# Nanobody substitutions against a Haematobacter NlpC/P60 domain-containing protein

Target, a Haematobacter NlpC/P60 domain-containing protein: MSAWWADYIGVEYGEEPGKFTCWSLVRQVYADQLGIDLPVYGEIEASDLLRVARAMDAGQASDGWIEVMEPREYDVILMRAPRGNGRVVHVGVVAGGGCLHVEQSTATCLVPLQHFSVAGRIKGFRRKSDEQTGNG

Starting nanobody binder (both chains are numbered sequentially): EVQLVESGGGLVQPGGSLRLSCTASGMRLVIFEMGWYRQAPGNQRELAATITDYGKTNYADSVKGRFTISRDKNTVYLQMNSLKPEDTAVYYCHLVIWRASRGLVDYWGQGTQVTVSS

Structure prediction before any mutation:
């Protein structure tokens, strides 16, 4: 049948109802496809992801995120500014071996991980290691 | 299917208070906006108050300082204080949500009557 990510393609960037920020796209995918309710992690501004990245690194080990080197379907992709202190400023999710993500000018799209729009920005990958355990 | 169940309307004297509630069920709500619109006889339906899944609120100018919207999971509450005859209307619960196969979708409750009169 059609790929699971097809329904997300074209949804615009935004905080308005019916639009996605980069983290809210990931939250929607996890809810729809995996039945997992990911937290907001205290981020109020849609593009400010420092708290999301800290949650995945600072190890709420009970949150079940692990760092992985080889991406698999549904892994979270952490991305940074090309010229900064390495701060995470963007996220996506692995879909069909690519990066499903949303940015302000492009709407939700799927690009290969080596695509110039993402390749140099990738800081790493995070996998939710827990099954449906209820720690989330 | 999504269902919105409203309660809390009624008759109250000017200066009184009412608390409306609305519970959304039938779907996992992740990214959404819920709230209340109202419609007096002969008027168009107008915003009263809304709240997002991350807690951002919006109020019509005519109710600021008197109405407070809040949320607990899939239930939103509208605390209405210092009620005036002008607040008399049918209050409709409203949910806006994105659905994978449908895009942006909204749902309306059946409405609850609020009457402010001496």
């Amino acid at each position: 049948m059609s790929a699971w990510w097809a329904d997300y393609i074209g949804v615009e960037y935004g905080e308005e109802p019916g639009k996605f920020t980069c983290w809210s796209l990931v939250r929607q995918v996890y809810a729809d496809q995996l039945g997992i309710d990911l937290p907001v992690y205290g981020e109020i501004e849609a593009s400010d992801l420092l708290r999301v990245a800290r949650a995945m690194d600072a190890g709420q080990a009970s949150d079940g995120w692990i760092e992985v080197m080889e991406p698999r379907e549904y892994d979270v992709i952490l991305m940074r500014a090309p010229r900064g202190n390495g701060r995470v400023v963007h996220v996506g999710v692995v879909a069909g071996g690519g990066c499903l993500h949303v940015e302000q000018s492009t709407a939700t799209c799927l690009v290969p991980l080596q695509h110039f729009s993402v390749a140099g920005r990738i800081k790493g990958f995070r996998r939710k290691s827990d099954e449906q355990t209820g720690n989330g | 299917e999504v269902q919105l169940v409203e309660s809390g309307g009624g008759l109250v004297q000017p200066g009184g208070s009412l608390r409306l509630s609305c519970t959304a069920s039938g779907m996992r709500l992740v990214i959404f906006e819920m709230g209340w619109y109202r419609q007096a006889p002969g008027n168009q339906r107008e915003l009263a108050a809304t709240i997002t899944d991350y807690g951002k609120t919006n109020y019509a100018d005519s109710v600021k300082g008197r109405f407070t919207i809040s949320r607990d999971k899939n239930t939103v509450y509208l605390q209405m204080n210092s009620l005036k005859p002008e607040d008399t209307a049918v209050y409709y619960c409203h949910l806006v949500i994105w659905r994978a196969s449908r895009g942006l979708v909204d749902y309306w409750g059946q409405g609850t009557q609020v009457t402010v009169s001496s």

All structures and substitution effects here were predicted by computation rather than measured.

## Step 1: Arg28Thr, Val30Gln and Ala100Arg

With threonine in place of the binder's Arg28, glutamine in place of Val30 and arginine in place of Ala100, estimated affinity was far below that of the running best, the starting design. In CDR1, Arg28 had formed a salt bridge with target Asp37, and Val30 had rested against target Arg27. Ala100, in CDR3, had touched target Asp7. The variant could not be placed reliably, and no single substitution could be blamed.

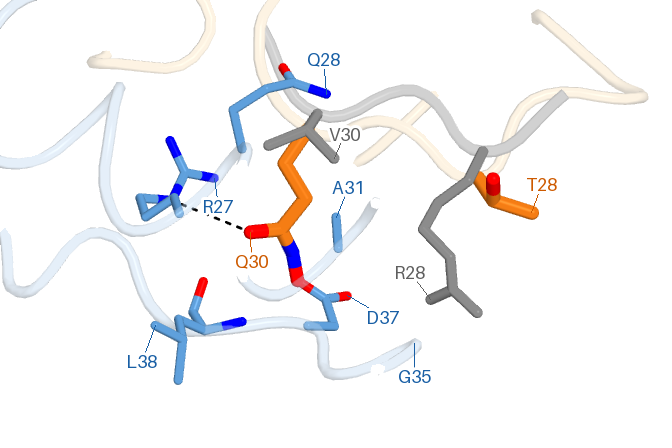
Val30Gln and Arg28Thr near target Arg27 and Asp37, with old side chains gray, new ones orange and target residues blue. Only one of the repeated predictions is pictured each time, with dashes for its possible hydrogen bonds; the discussion ignores those that don't recur across predictions.

## Step 2: Arg28Met

Predicted binding with methionine in place of the binder's Arg28 was far worse than that of the running best. Arginine had lain along target Ala31, Gly35 and Asp37. Methionine is also long but cannot form the salt bridge, which may explain why no dependable pose emerged.

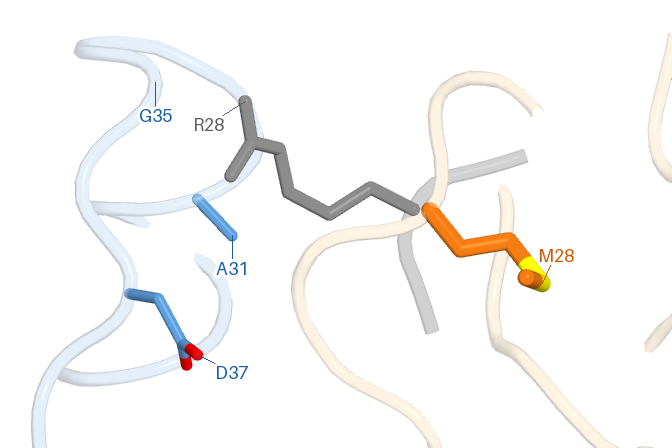
Arg28Met with target Ala31, Gly35 and Asp37.

## Step 3: Val30Ala

The variant with alanine in place of the binder's Val30 was impaired in predicted binding. Its pose was uncertain. Valine had both touched target Arg27 and hydrogen-bonded to it through the backbone. Alanine keeps that backbone, so the missing side-chain bulk was a plausible cause.

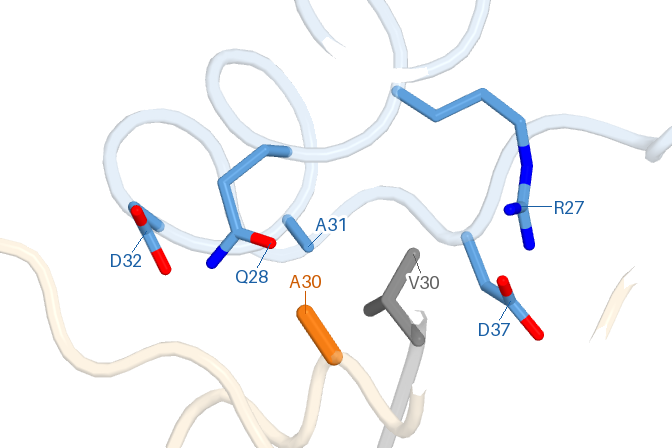
Val30Ala near target Arg27 and Gln28.

## Step 4: Tyr54Lys, Trp98Phe and Leu104Val

Lysine in place of Tyr54, phenylalanine in place of Trp98 and valine in place of Leu104 in the binder greatly weakened modelled binding. Tyr54, in CDR2, had only grazed the target. In CDR3, Trp98 had nestled among target Asp7, Tyr8, Val11, Gly18, Phe20 and Gln28, while Leu104 covered Pro17 and Gly18. Shrinking both may have left this surface poorly filled, but the variant had no trustworthy pose and the effects could not be separated.

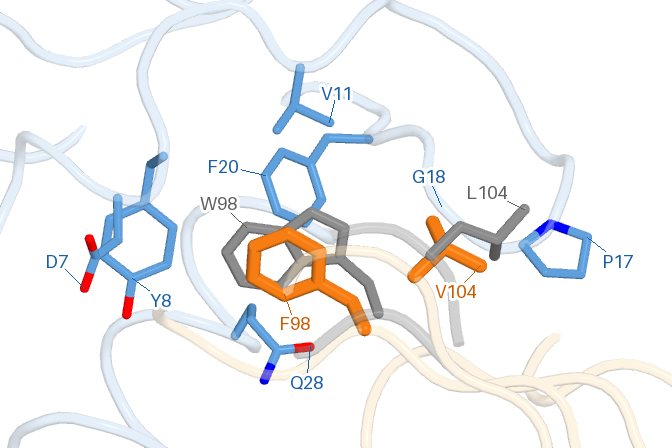
Trp98Phe and Leu104Val near target Tyr8, Pro17 and Phe20.

## Step 5: Ile31Phe

With phenylalanine in place of the binder's Ile31, predicted affinity was much lower. Isoleucine had fitted against target Phe20 and Ser24. A rigid ring may have been too large there, though no reliable complex was available to confirm it.

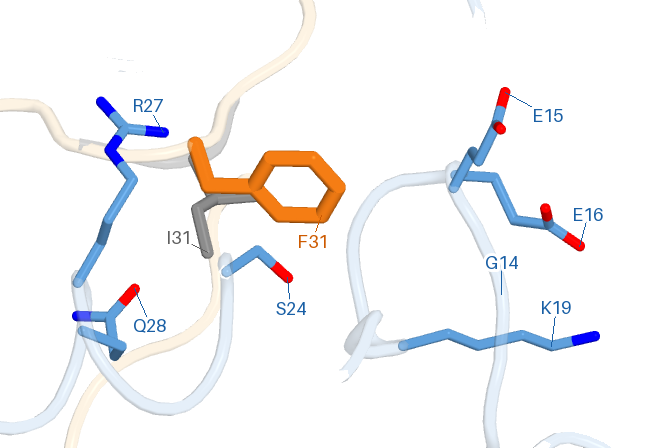
Ile31Phe near target Glu15, Glu16 and Ser24.

## Step 6: Val30Glu

With glutamate in place of the binder's Val30, affinity was estimated to be far below that of the running best. A negative charge might seem to suit target Arg27, but the placement became uncertain. Taken with alanine, this suggested that valine's branched, nonpolar shape mattered. The starting design still stood.

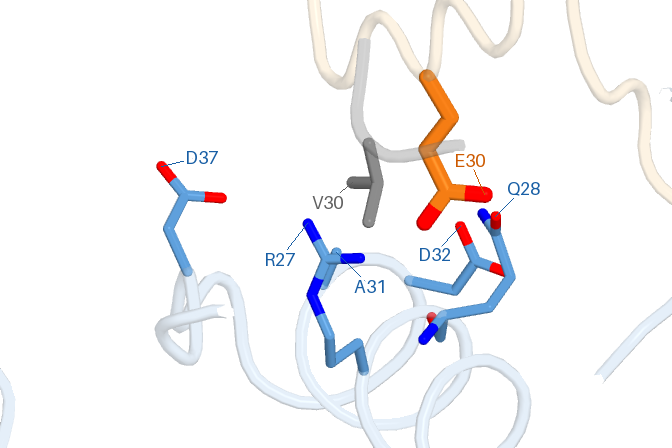
Val30Glu, laid onto the earlier pose, near target Arg27, Asp32 and Asp37.

## Step 7: Tyr54Arg

Computed binding with arginine in place of the binder's Tyr54 was better than that of the running best. Tyrosine had just brushed target Glu15 and Ile44, whereas arginine formed a salt bridge with target Asp48. A long, positive side chain probably suited these acidic surroundings. Arg54 was carried forward.

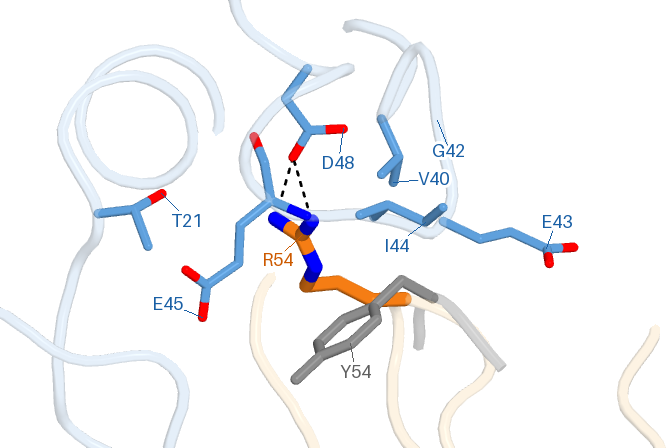
Tyr54Arg near target Glu43, Glu45 and Asp48.

## Step 8: Ala100Tyr

The variant with tyrosine in place of the binder's Ala100 was improved in predicted binding. Alanine had reached only target Asp7. Tyrosine touched Asp7, Tyr8 and Asp32 and hydrogen-bonded to the backbone of target Trp4. Its ring apparently filled unused space while its hydroxyl offered a polar anchor. Tyr100 joined the running best.

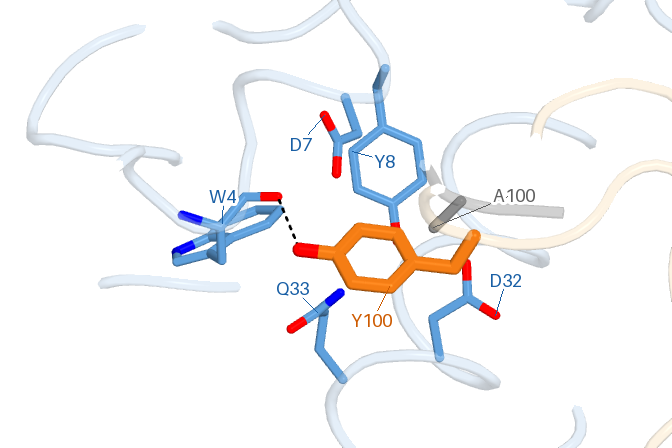
Ala100Tyr with target Trp4, Asp7, Tyr8 and Asp32.

## Step 9: Arg28Ile

Isoleucine in place of the binder's Arg28 sharply weakened predicted binding. Besides bridging to target Asp37, arginine now hydrogen-bonded to the backbone of target Gly35. Isoleucine's side chain can do neither, and no convincing pose was found. As with methionine, losing the polar anchor seemed costly in this background, and Arg28 stayed.

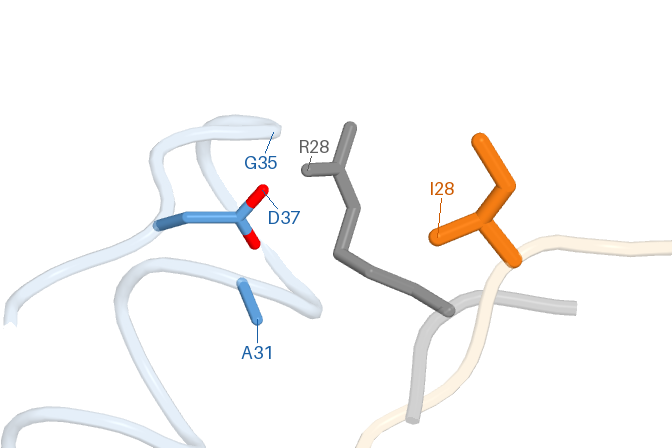
Arg28Ile, laid onto the earlier pose, with target Ala31, Gly35 and Asp37.

## Step 10: Arg28Ile, Glu33Ile and Ser101Lys

With isoleucine in place of the binder's Arg28, isoleucine in place of Glu33 and lysine in place of Ser101, predicted affinity was higher. Ile28 gave up arginine's polar bonds but lay against target Ala31, Gly35, Ile36 and Asp37. Ile33 kept glutamate's contact with target Pro17, and Lys101 turned serine's hydrogen bond with target Asp7 into a salt bridge.

Other contacts shifted too. Binder Val30 gained target Ser24, binder Ile31 traded target Phe20 and Gln28 for Glu15 and Glu16, and binder Asp53 lost its salt bridge with target Arg27.

Since Ile28 alone had been damaging, its effect evidently depended on one or both companions. Removing a negative charge near an acidic target loop may have helped, but Ile33 was never tested alone. All three were carried forward.

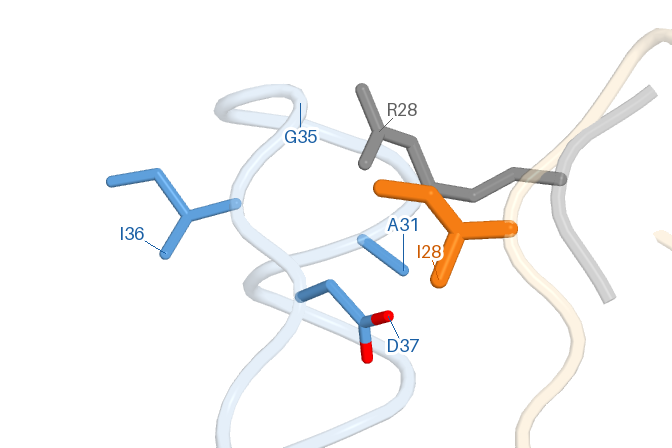
Arg28Ile with target Ala31, Gly35, Ile36 and Asp37.

## Step 11: Ile28Asn, Leu29Tyr and Lys101Arg

With asparagine in place of the binder's Ile28, tyrosine in place of Leu29 and arginine in place of Lys101, estimated affinity fell far below that of the running best. Asn28 only skimmed target Ala31, and Tyr29 lacked even leucine's faint contact with target Arg27. Arg101 preserved the bridge to target Asp7, so suspicion fell on the CDR1 pair.

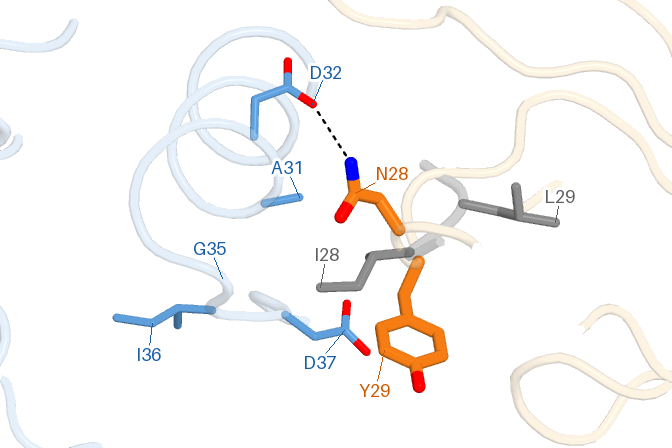
Ile28Asn and Leu29Tyr near target Ala31, Ile36 and Asp37.

## Step 12: Leu29Trp

Modelled binding with tryptophan in place of the binder's Leu29 was far worse than that of the running best. Both residues hardly reached target Arg27, so local contacts did not explain it. Binder Arg54, by now paired with target Glu15, lost that salt bridge, hinting that the bulky ring disturbed the loops indirectly.

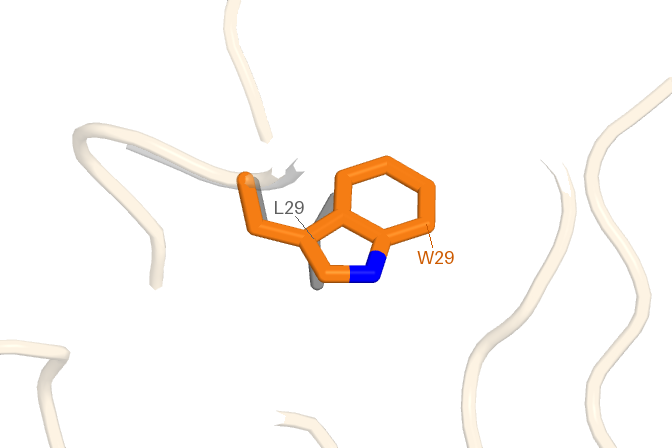
Leu29Trp, with no target residue close enough to be drawn.

## Step 13: Lys101Arg

The variant with arginine in place of the binder's Lys101 was essentially unchanged in predicted binding. Either residue formed the salt bridge with target Asp7, further implicating the CDR1 substitutions in step 11. Lys101 was retained.

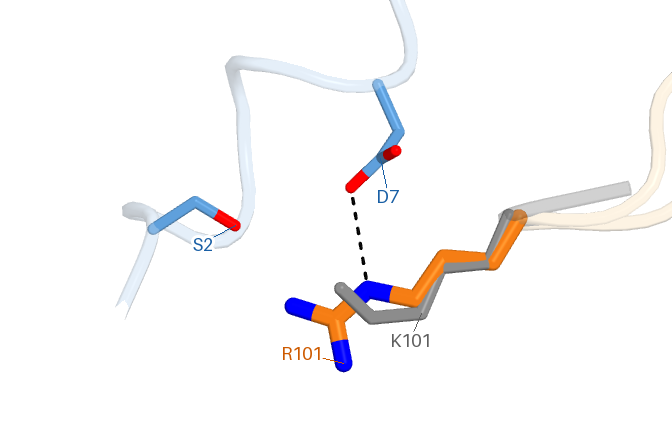
Lys101Arg with target Ser2 and Asp7.

## Step 14: Ile28Arg, Arg54Phe and Tyr100Gly

Arginine in place of Ile28, phenylalanine in place of Arg54 and glycine in place of Tyr100 in the binder greatly weakened computed binding. Arg28 regained its bridge to target Asp37. Phe54 touched target Glu15 and Ile44 without a salt bridge, and Gly100 lost tyrosine's hold around target Trp4 and Tyr8. Those losses probably outweighed the restored bridge, though their shares were unknown.

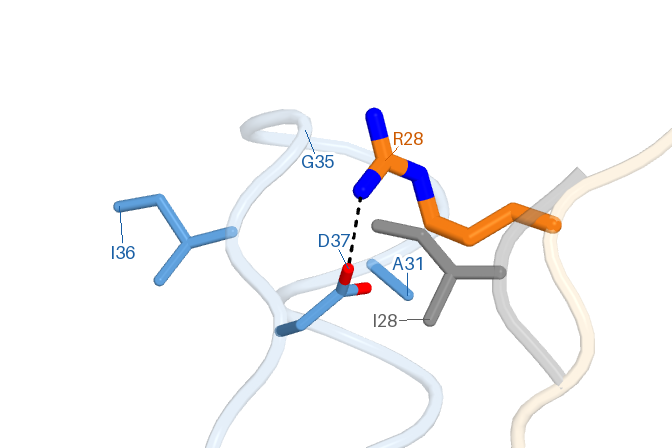
Ile28Arg with target Ala31, Gly35, Ile36 and Asp37.

## Step 15: Ile28His

With histidine in place of the binder's Ile28, predicted affinity was lower. Histidine hydrogen-bonded to target Asp37 but missed Ile36. Binder Val30, Ile31 and Asp53 reverted toward their starting contacts, as they had in step 14. This suggested that Ile28 supported a more favorable seating of CDR1, and it was kept.

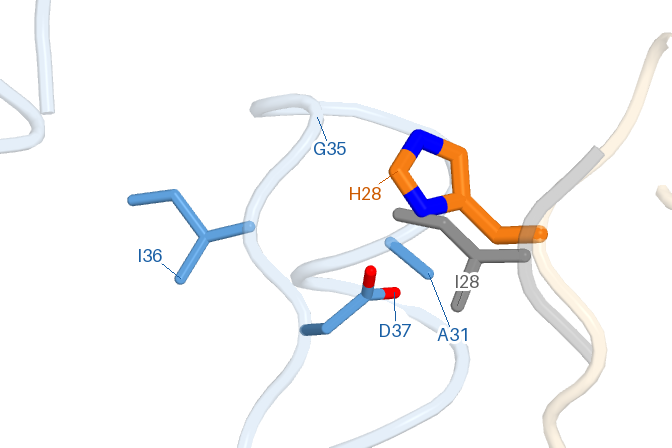
Ile28His with target Ala31, Gly35, Ile36 and Asp37.

## Step 16: Ile28Ser, Val30Leu and Tyr100Asn

With serine in place of the binder's Ile28, leucine in place of Val30 and asparagine in place of Tyr100, affinity was estimated to be far below that of the running best. Smaller polar residues would probably cover less surface at 28 and 100, and leucine might not fit valine's spot against target Ser24, Arg27 and Gln28. The pose was too uncertain to tell.

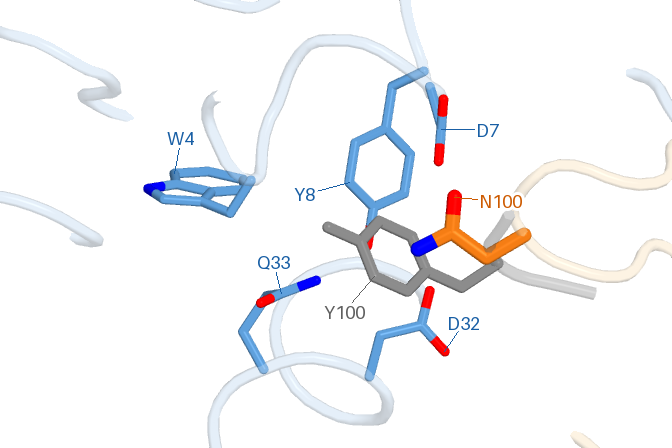
Tyr100Asn near target Trp4, Asp7 and Tyr8.

## Step 17: Lys101Gly

Predicted binding with glycine in place of the binder's Lys101 was on par with that of the running best. A backbone hydrogen bond replaced the salt bridge to target Asp7, and binder Trp98 regained contact with Asp7. The positive charge thus seemed dispensable, but Lys101 stayed.

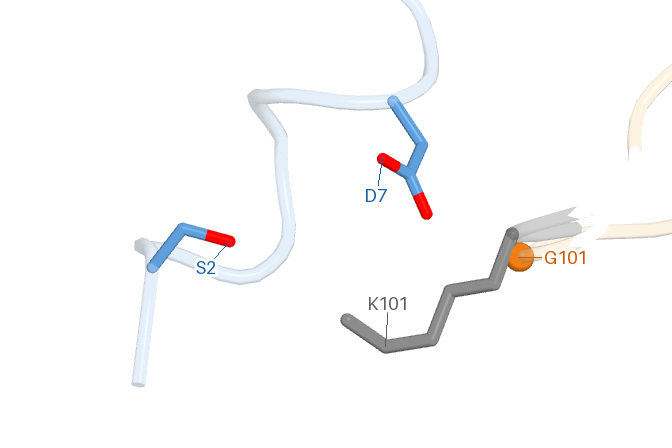
Lys101Gly with target Ser2 and Asp7.

## The overall best and what the target wants

The best design came from step 10 and carried Ile28, Ile33, Arg54, Tyr100 and Lys101. It had a confidently modelled interface and was predicted to bind far better than the starting design.

Final binder: EVQLVESGGGLVQPGGSLRLSCTASGMILVIFIMGWYRQAPGNQRELAATITDRGKTNYADSVKGRFTISRDKNTVYLQMNSLKPEDTAVYYCHLVIWRYKRGLVDYWGQGTQVTVSS

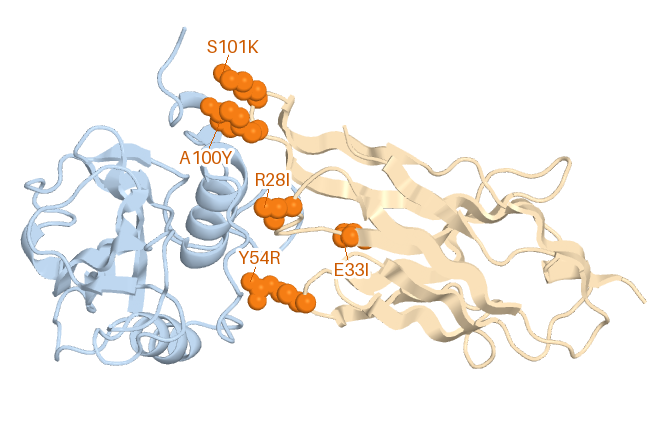
The final complex, with the target pale blue, the binder pale orange and side chains that differ from the start as orange spheres.

The predictions favored aromatic bulk in CDR3, with Tyr100 reaching target Trp4 and Tyr8, and arginine at binder position 54 facing acidic residues. Binder Trp98 sat against target Tyr8, Val11 and Phe20, while binder Ile33, Val96 and Leu104 covered target Pro17, although none was varied alone. Binder position 101 accepted lysine, arginine or glycine.

In CDR1, the predictions favored branched, nonpolar Val30 and Ile31. Position 28 depended on context: arginine was preferred alongside Glu33 and Ser101, while the best design paired isoleucine with Ile33 and Lys101. The predictions argued against large rings at binder positions 29 and 31, alanine or glutamate at 30, and removing Arg28's salt bridge without compensating changes elsewhere.